# Side-chain replacements in a nanobody against a *Caldicellulosiruptor* protein

The target is a PD-(D/E)XK nuclease domain-containing protein from *Caldicellulosiruptor*.

Target sequence: MSPGGRGTRTGRVHEKLIKQALLEDCGEDFEEQVVVGNDLFGNKYKADFVLNDEIIISAKWQQTRGTAEQKIVYEIITLVKILKENPKYKKAYIIISGTGYTKKAKDFYLNQKHVEYIKEGNLVEIISFEDFVKRSNLKLL

Starting nanobody, numbered sequentially along the chain: QLQLVESGGGLVQAGGSMRLSCAASRNSDDLNMGWHRQAPGKQRELVAKILDDRTRYADSVKGRFTISRDNTKNTVYLQMNSLKVEDTAVYYCAALVFGDPDPYWGQGTQVTVSS

All structures and binding outcomes here are computed predictions, not measurements.

## p.Ala94Arg

The predicted effect of p.Ala94Arg is strongly unfavorable for binding. In the starting design, Ala94 of the binder's CDR3 rests against target Leu140. The arginine variant has no reliable modeled pose, but a long, charged side chain plausibly fits poorly beside that leucine. The starting design remains the incumbent, the best so far.

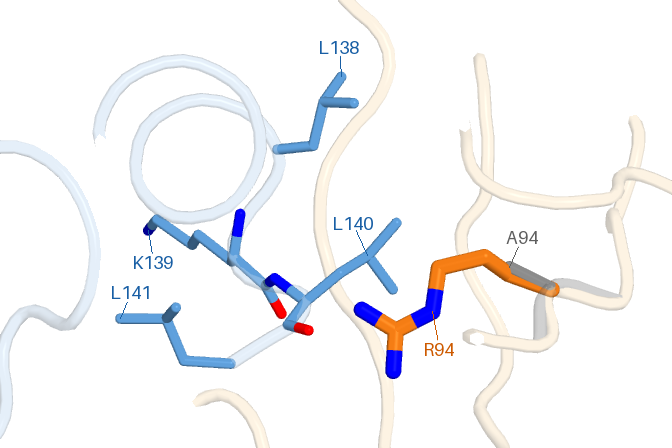
p.Ala94Arg overlaid on the earlier pose near target Leu138 to Leu141, with the old side chain gray, the new one orange and target residues blue. These views use one predicted model apiece and draw its polar contacts as dashes; a bond that most other predictions lack is treated as absent in the text.

## p.Arg56His + p.Leu96Ile

The pair p.Arg56His + p.Leu96Ile likely makes the nanobody a tighter binder than the incumbent. In CDR2, His56 stays against target Asn52 but trades arginine's salt bridge to Glu28 and hydrogen bond to the Asn52 backbone for a hydrogen bond to Glu54. In CDR3, Ile96 keeps contact with target Arg135 and Leu140 and leaves Leu141. Binder Lys49 gains a hydrogen bond to the backbone of target Lys139. This comparison cannot divide the credit, and both replacements are carried forward.

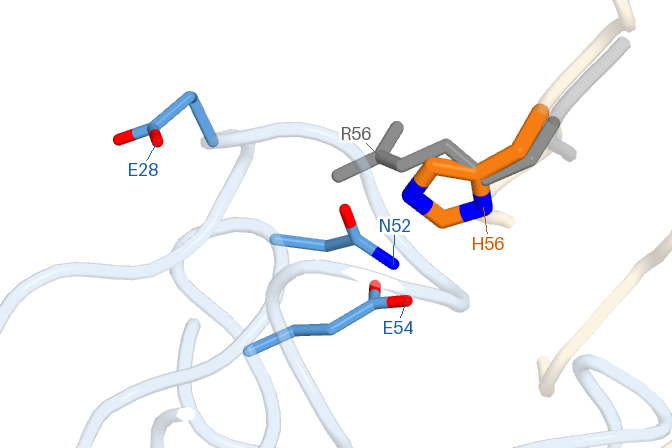
p.Arg56His with target Glu28, Asn52 and Glu54.

## p.Arg54Tyr

Predicted affinity following p.Arg54Tyr turns out lower. Arg54 in CDR2 forms a salt bridge with target Glu54, whereas tyrosine only lies against it. A bulky ring that offers this carboxylate no polar interaction may be a poor partner. The incumbent stays.

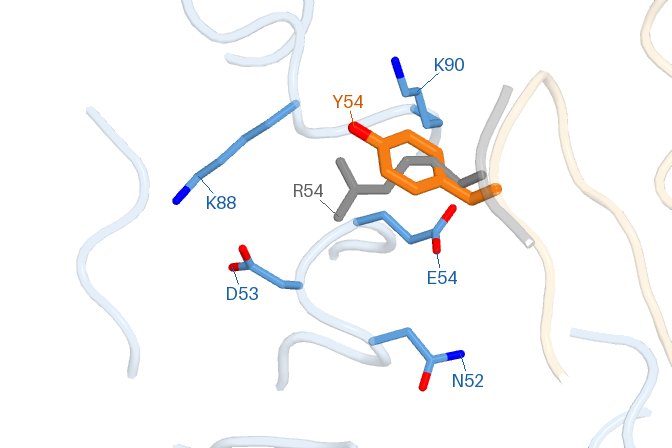
p.Arg54Tyr near target Asn52, Glu54 and Lys90.

## p.Asp52Ser + p.Phe98Thr

With p.Asp52Ser + p.Phe98Thr, the design is likely a poorer binder than the incumbent. Asp52 in CDR2 forms a salt bridge with target Lys90, which serine hardly reaches. Phe98 in CDR3 spreads across target Gln112, Val115, Asn122, Val124 and Glu125, while the smaller threonine meets only Gln112 and Glu125. Binder Pro101 also loses its backbone hydrogen bond to target Arg135. Either replacement could be responsible, and neither is kept.

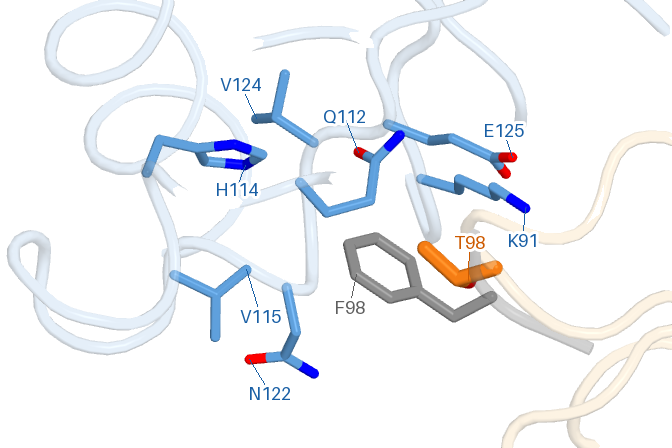
p.Phe98Thr among target Gln112, Val115, Asn122, Val124 and Glu125.

## p.Phe98His + p.Asp102Arg

Together, p.Phe98His + p.Asp102Arg are expected to weaken binding greatly. No dependable pose emerges, so only the old CDR3 contacts offer clues. Histidine brings a more polar ring to the patch around target Val115 and Val124. Binder Asp102 sits near the like charge of target Asp131 but forms a salt bridge with Lys134, which arginine could repel. The incumbent stands.

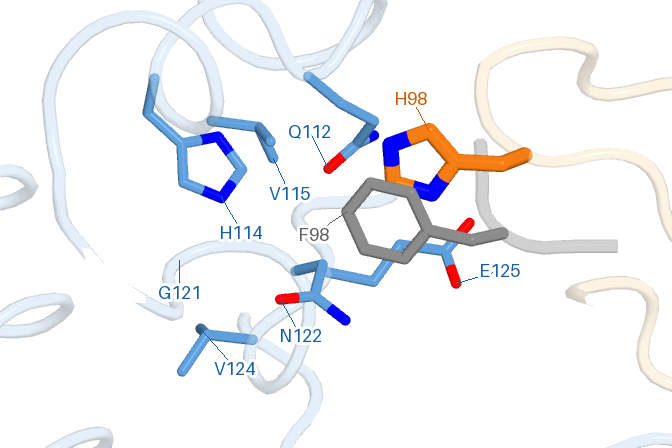
p.Phe98His with target Gln112, Val115, Asn122 and Val124.

## p.Ile96Leu

Swapped into the incumbent, p.Ile96Leu impairs predicted binding. Leucine keeps contact with target Arg135 and Leu140 and regains Leu141, so the contacts alone do not explain the decline. This reversal isolates position 96 and favors isoleucine, perhaps because its branching near the backbone fits the site better. Ile96 stays.

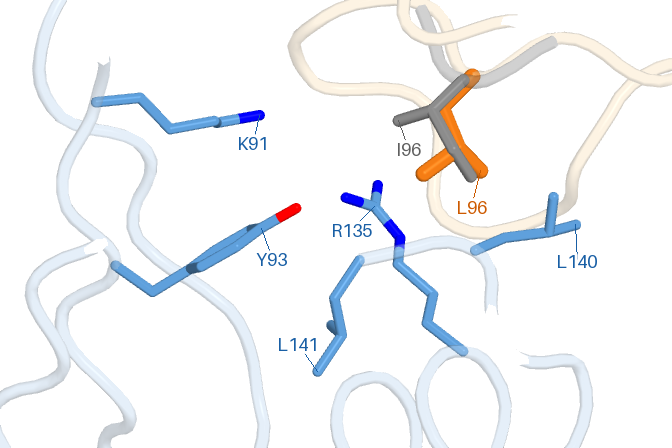
p.Ile96Leu beside target Arg135, Leu140 and Leu141.

## p.Pro101Leu

The computed effect of p.Pro101Leu is strongly unfavorable. Either residue at this CDR3 position touches target Asp131, but the leucine variant loses the backbone hydrogen bond to target Arg135, along with that from binder Gly99 to target Glu125. Proline's ring restricts the backbone and may hold the loop in shape for those bonds. It is retained.

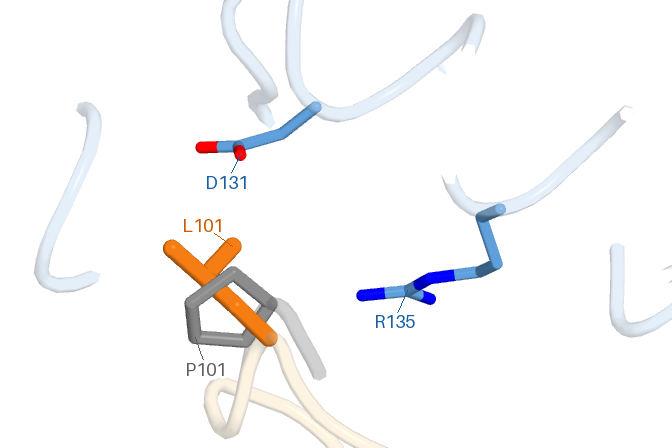
p.Pro101Leu with target Asp131 and Arg135.

## p.Asn32Thr

The replacement p.Asn32Thr is predicted to make a much tighter binder. In CDR1, Thr32 preserves asparagine's hydrogen bond to the backbone of target Leu141 and adds one to Lys91. Binder Lys49 also gains a salt bridge with target Asp25. The compact threonine appears to place its hydroxyl well for both of its partners. This design becomes the incumbent.

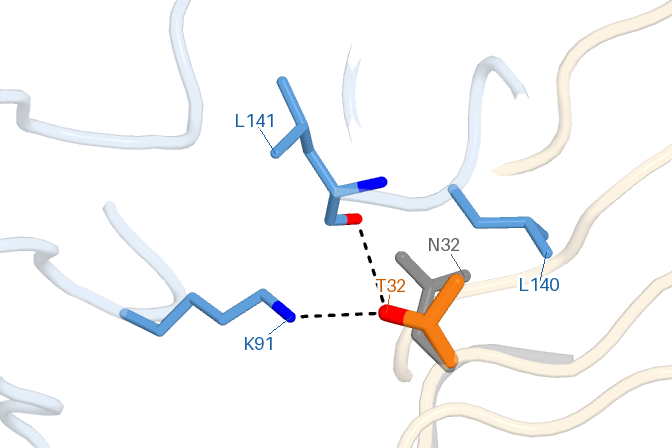
p.Asn32Thr near target Lys91, Leu140 and Leu141.

## p.Pro103Ala

Modeled affinity following p.Pro103Ala is about unchanged. Pro103 in CDR3 lies against target Leu138 and Leu140, which alanine only grazes. Binder Trp105 loses contact with target Leu140 while binder Thr32 gains it, and binder Lys49 switches from target Asp25 to Glu28. These shifts may offset one another. With no gain, the incumbent keeps Pro103.

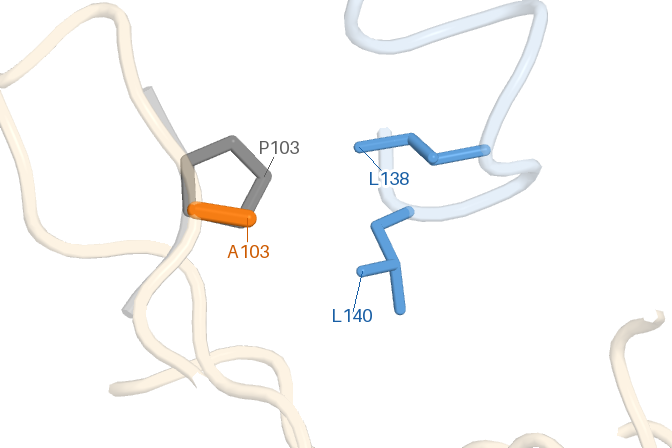
p.Pro103Ala beside target Leu138 and Leu140.

## p.His56Asn + p.Ala94Met

With p.His56Asn + p.Ala94Met, the nanobody is likely a far poorer binder. It cannot be placed reliably on the target. Asparagine might not reproduce histidine's contacts with target Asn52 and Glu54, and methionine might crowd target Leu140. Crowding would also fit the arginine result at binder position 94, though methionine is not tested alone. Both replacements are dropped.

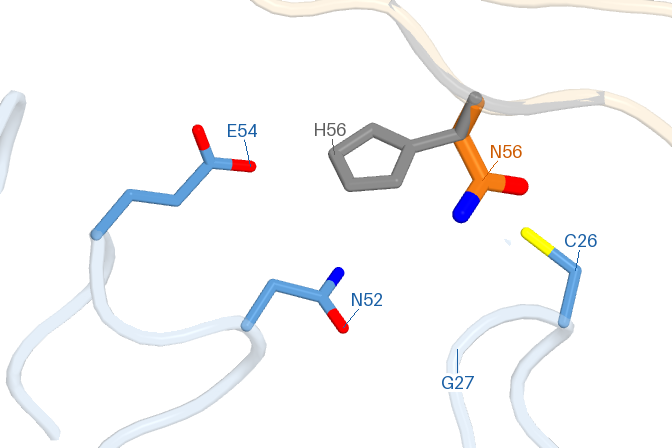
p.His56Asn overlaid on the earlier pose near target Asn52 and Glu54.

## p.Phe98Ile + p.Gly99Asp

The combination p.Phe98Ile + p.Gly99Asp is expected to weaken binding sharply. Its pose is uncertain, so the reasons are inferred. Isoleucine lacks the broad ring that covers target Val115 and Val124. Binder Gly99 bonds through its backbone to target Glu125, and aspartate would put a negative charge beside that acid. The incumbent is unchanged.

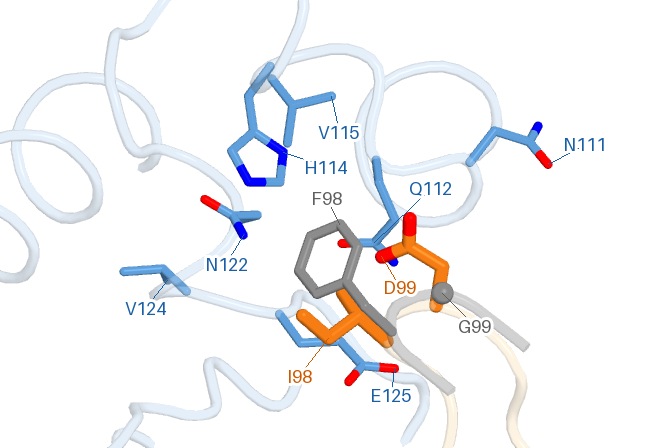
p.Phe98Ile + p.Gly99Asp overlaid on the earlier pose near target Val115, Val124 and Glu125.

## p.Arg54Ser + p.His56Arg

Introduced into the incumbent, p.Arg54Ser + p.His56Arg boosts predicted binding. The CDR2 positions exchange roles. Ser54 hydrogen-bonds to target Glu54 in place of the salt bridge. Arg56 gives up histidine's bond to Glu54, stays against target Asn52 and takes over the bond that Arg54 made to the Asn52 backbone. Binder Lys49 moves from target Asp25 to Glu28. A salt bridge at position 54 thus seems dispensable in this pairing, and both replacements enter the incumbent.

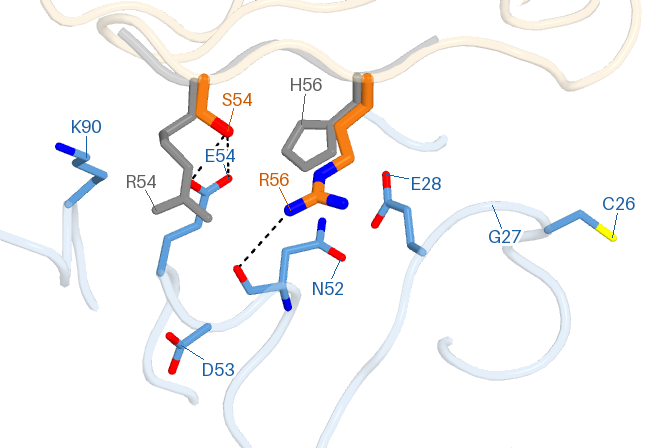
p.Arg54Ser + p.His56Arg with target Glu28, Asn52 and Glu54.

## p.Gly99Tyr + p.Asp100Asn

The modeled effect of p.Gly99Tyr + p.Asp100Asn is strongly unfavorable. In CDR3, Asn100 preserves the backbone hydrogen bond to target Arg135, but Tyr99 loses glycine's bond to Glu125 and only brushes Gln112. Farther away, binder Thr32 and Arg56 lose their bonds to the target backbone, and binder Lys49 loses its salt bridge. The loop may need glycine's flexibility, although the pair leaves that unproven. Neither replacement is kept.

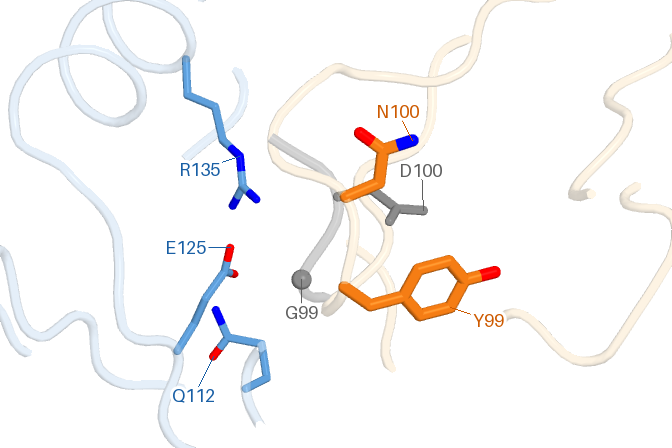
p.Gly99Tyr + p.Asp100Asn near target Gln112, Glu125 and Arg135.

## p.Ser54Tyr + p.Phe98Thr

The pair p.Ser54Tyr + p.Phe98Thr likely makes a much looser binder. Tyr54 touches target Asn52 and Glu54, hydrogen-bonding to the former where serine bonded to the latter. Thr98 again abandons target Val115, Asn122 and Val124. Binder Thr32 loses its bond to target Lys91, and binder Lys49 and Leu51 lose target Glu28 and Lys90, respectively. New packing by binder Arg56 and Ala94 apparently cannot compensate, and the incumbent holds.

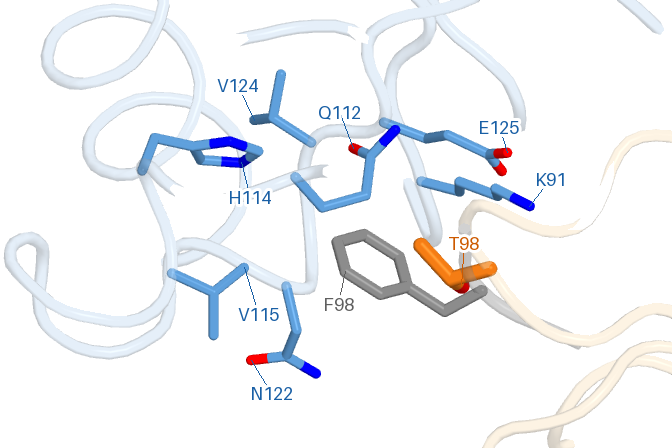
p.Phe98Thr with target Lys91, Gln112, Val115, Val124 and Glu125.

## p.Ile96Asp

Computed affinity following p.Ile96Asp turns out far lower. Isoleucine sits against target Arg135 and Leu140, while the aspartate variant yields no trustworthy pose. Burying a carboxylate beside leucine probably costs more than the nearby arginine could repay. Ile96 remains.

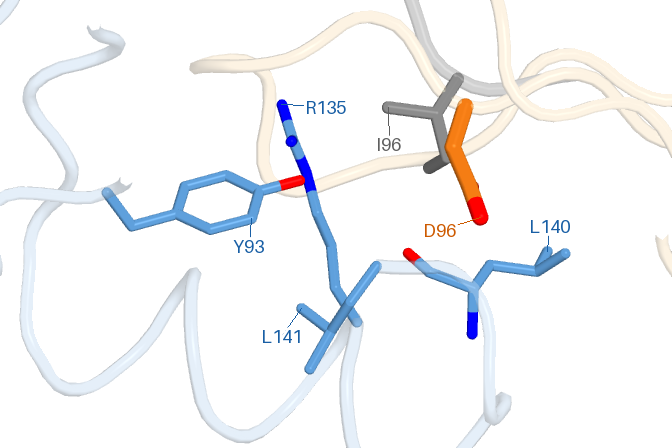
p.Ile96Asp overlaid on the earlier pose near target Tyr93, Arg135 and Leu140.

## p.Ile96Gln

With p.Ile96Gln, the design is likely a far poorer binder than the incumbent. Glutamine still touches target Arg135 but loses Leu140, which binder Ala94 now contacts. Binder Thr32 loses its bond to target Leu141, and binder Leu51 and Asp52 lose packing against target Ile55 and Lys90. Even an uncharged polar group seems ill suited here, so isoleucine is kept.

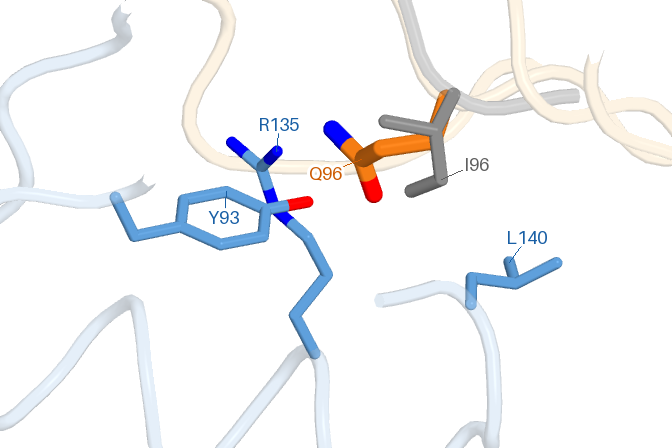
p.Ile96Gln beside target Tyr93, Arg135 and Leu140.

## p.Arg56Asn

The replacement p.Arg56Asn is expected to weaken binding. Arginine lies along target Asn52 and bonds to its backbone, whereas asparagine, probably too short, scarcely reaches Asn52 or Glu54. Binder Ala94 gains contact with target Leu140, but binder Pro101 loses its backbone bond to target Arg135. The incumbent keeps Arg56.

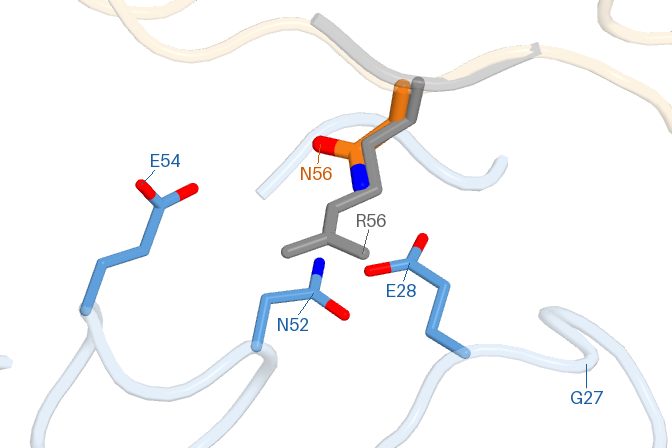
p.Arg56Asn near target Glu28, Asn52 and Glu54.

## The resulting design: p.Asn32Thr + p.Arg54Ser + p.Leu96Ile

The top-ranked design carries these replacements, with position 56 back at its starting arginine. It is predicted to bind far better than the start, through a confidently modeled interface.

Final sequence: QLQLVESGGGLVQAGGSMRLSCAASRNSDDLTMGWHRQAPGKQRELVAKILDDSTRYADSVKGRFTISRDNTKNTVYLQMNSLKVEDTAVYYCAAIVFGDPDPYWGQGTQVTVSS

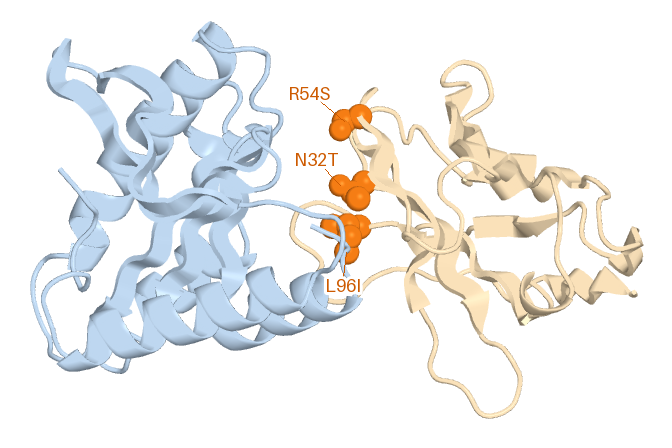
The final complex, with the target pale blue, the binder pale orange and side chains that differ from the start as orange spheres.

## What this target wants from a binder

At the target's C-terminal stretch, Leu138 to Leu141, the predictions favor hydrophobic isoleucine at binder position 96, small alanine at 94, and threonine at 32, which also bonds to target Lys91. Framework His36, Leu46 and Trp105 add contacts here, and binder position 103 tolerates alanine.

In CDR3, the favored designs keep aromatic Phe98 over target Val115 and Val124, although every replacement there comes paired with another. Binder Gly99, Asp100 and Pro101 supply backbone hydrogen bonds to target Glu125 and Arg135.

In CDR2, the predictions favor small, polar Ser54 together with long Arg56, facing target Glu54 and Asn52. Binder Asp52 and Asp53 pair with target Lys90, and binder Lys49 with target Glu28.

On the binder, they argue against bulk at 94, polar or charged groups at 96, tyrosine at 54, asparagine at 56 and leucine at 101. Paired replacements also suggest caution in giving up Phe98 or Gly99, or in reversing the charge of Asp102.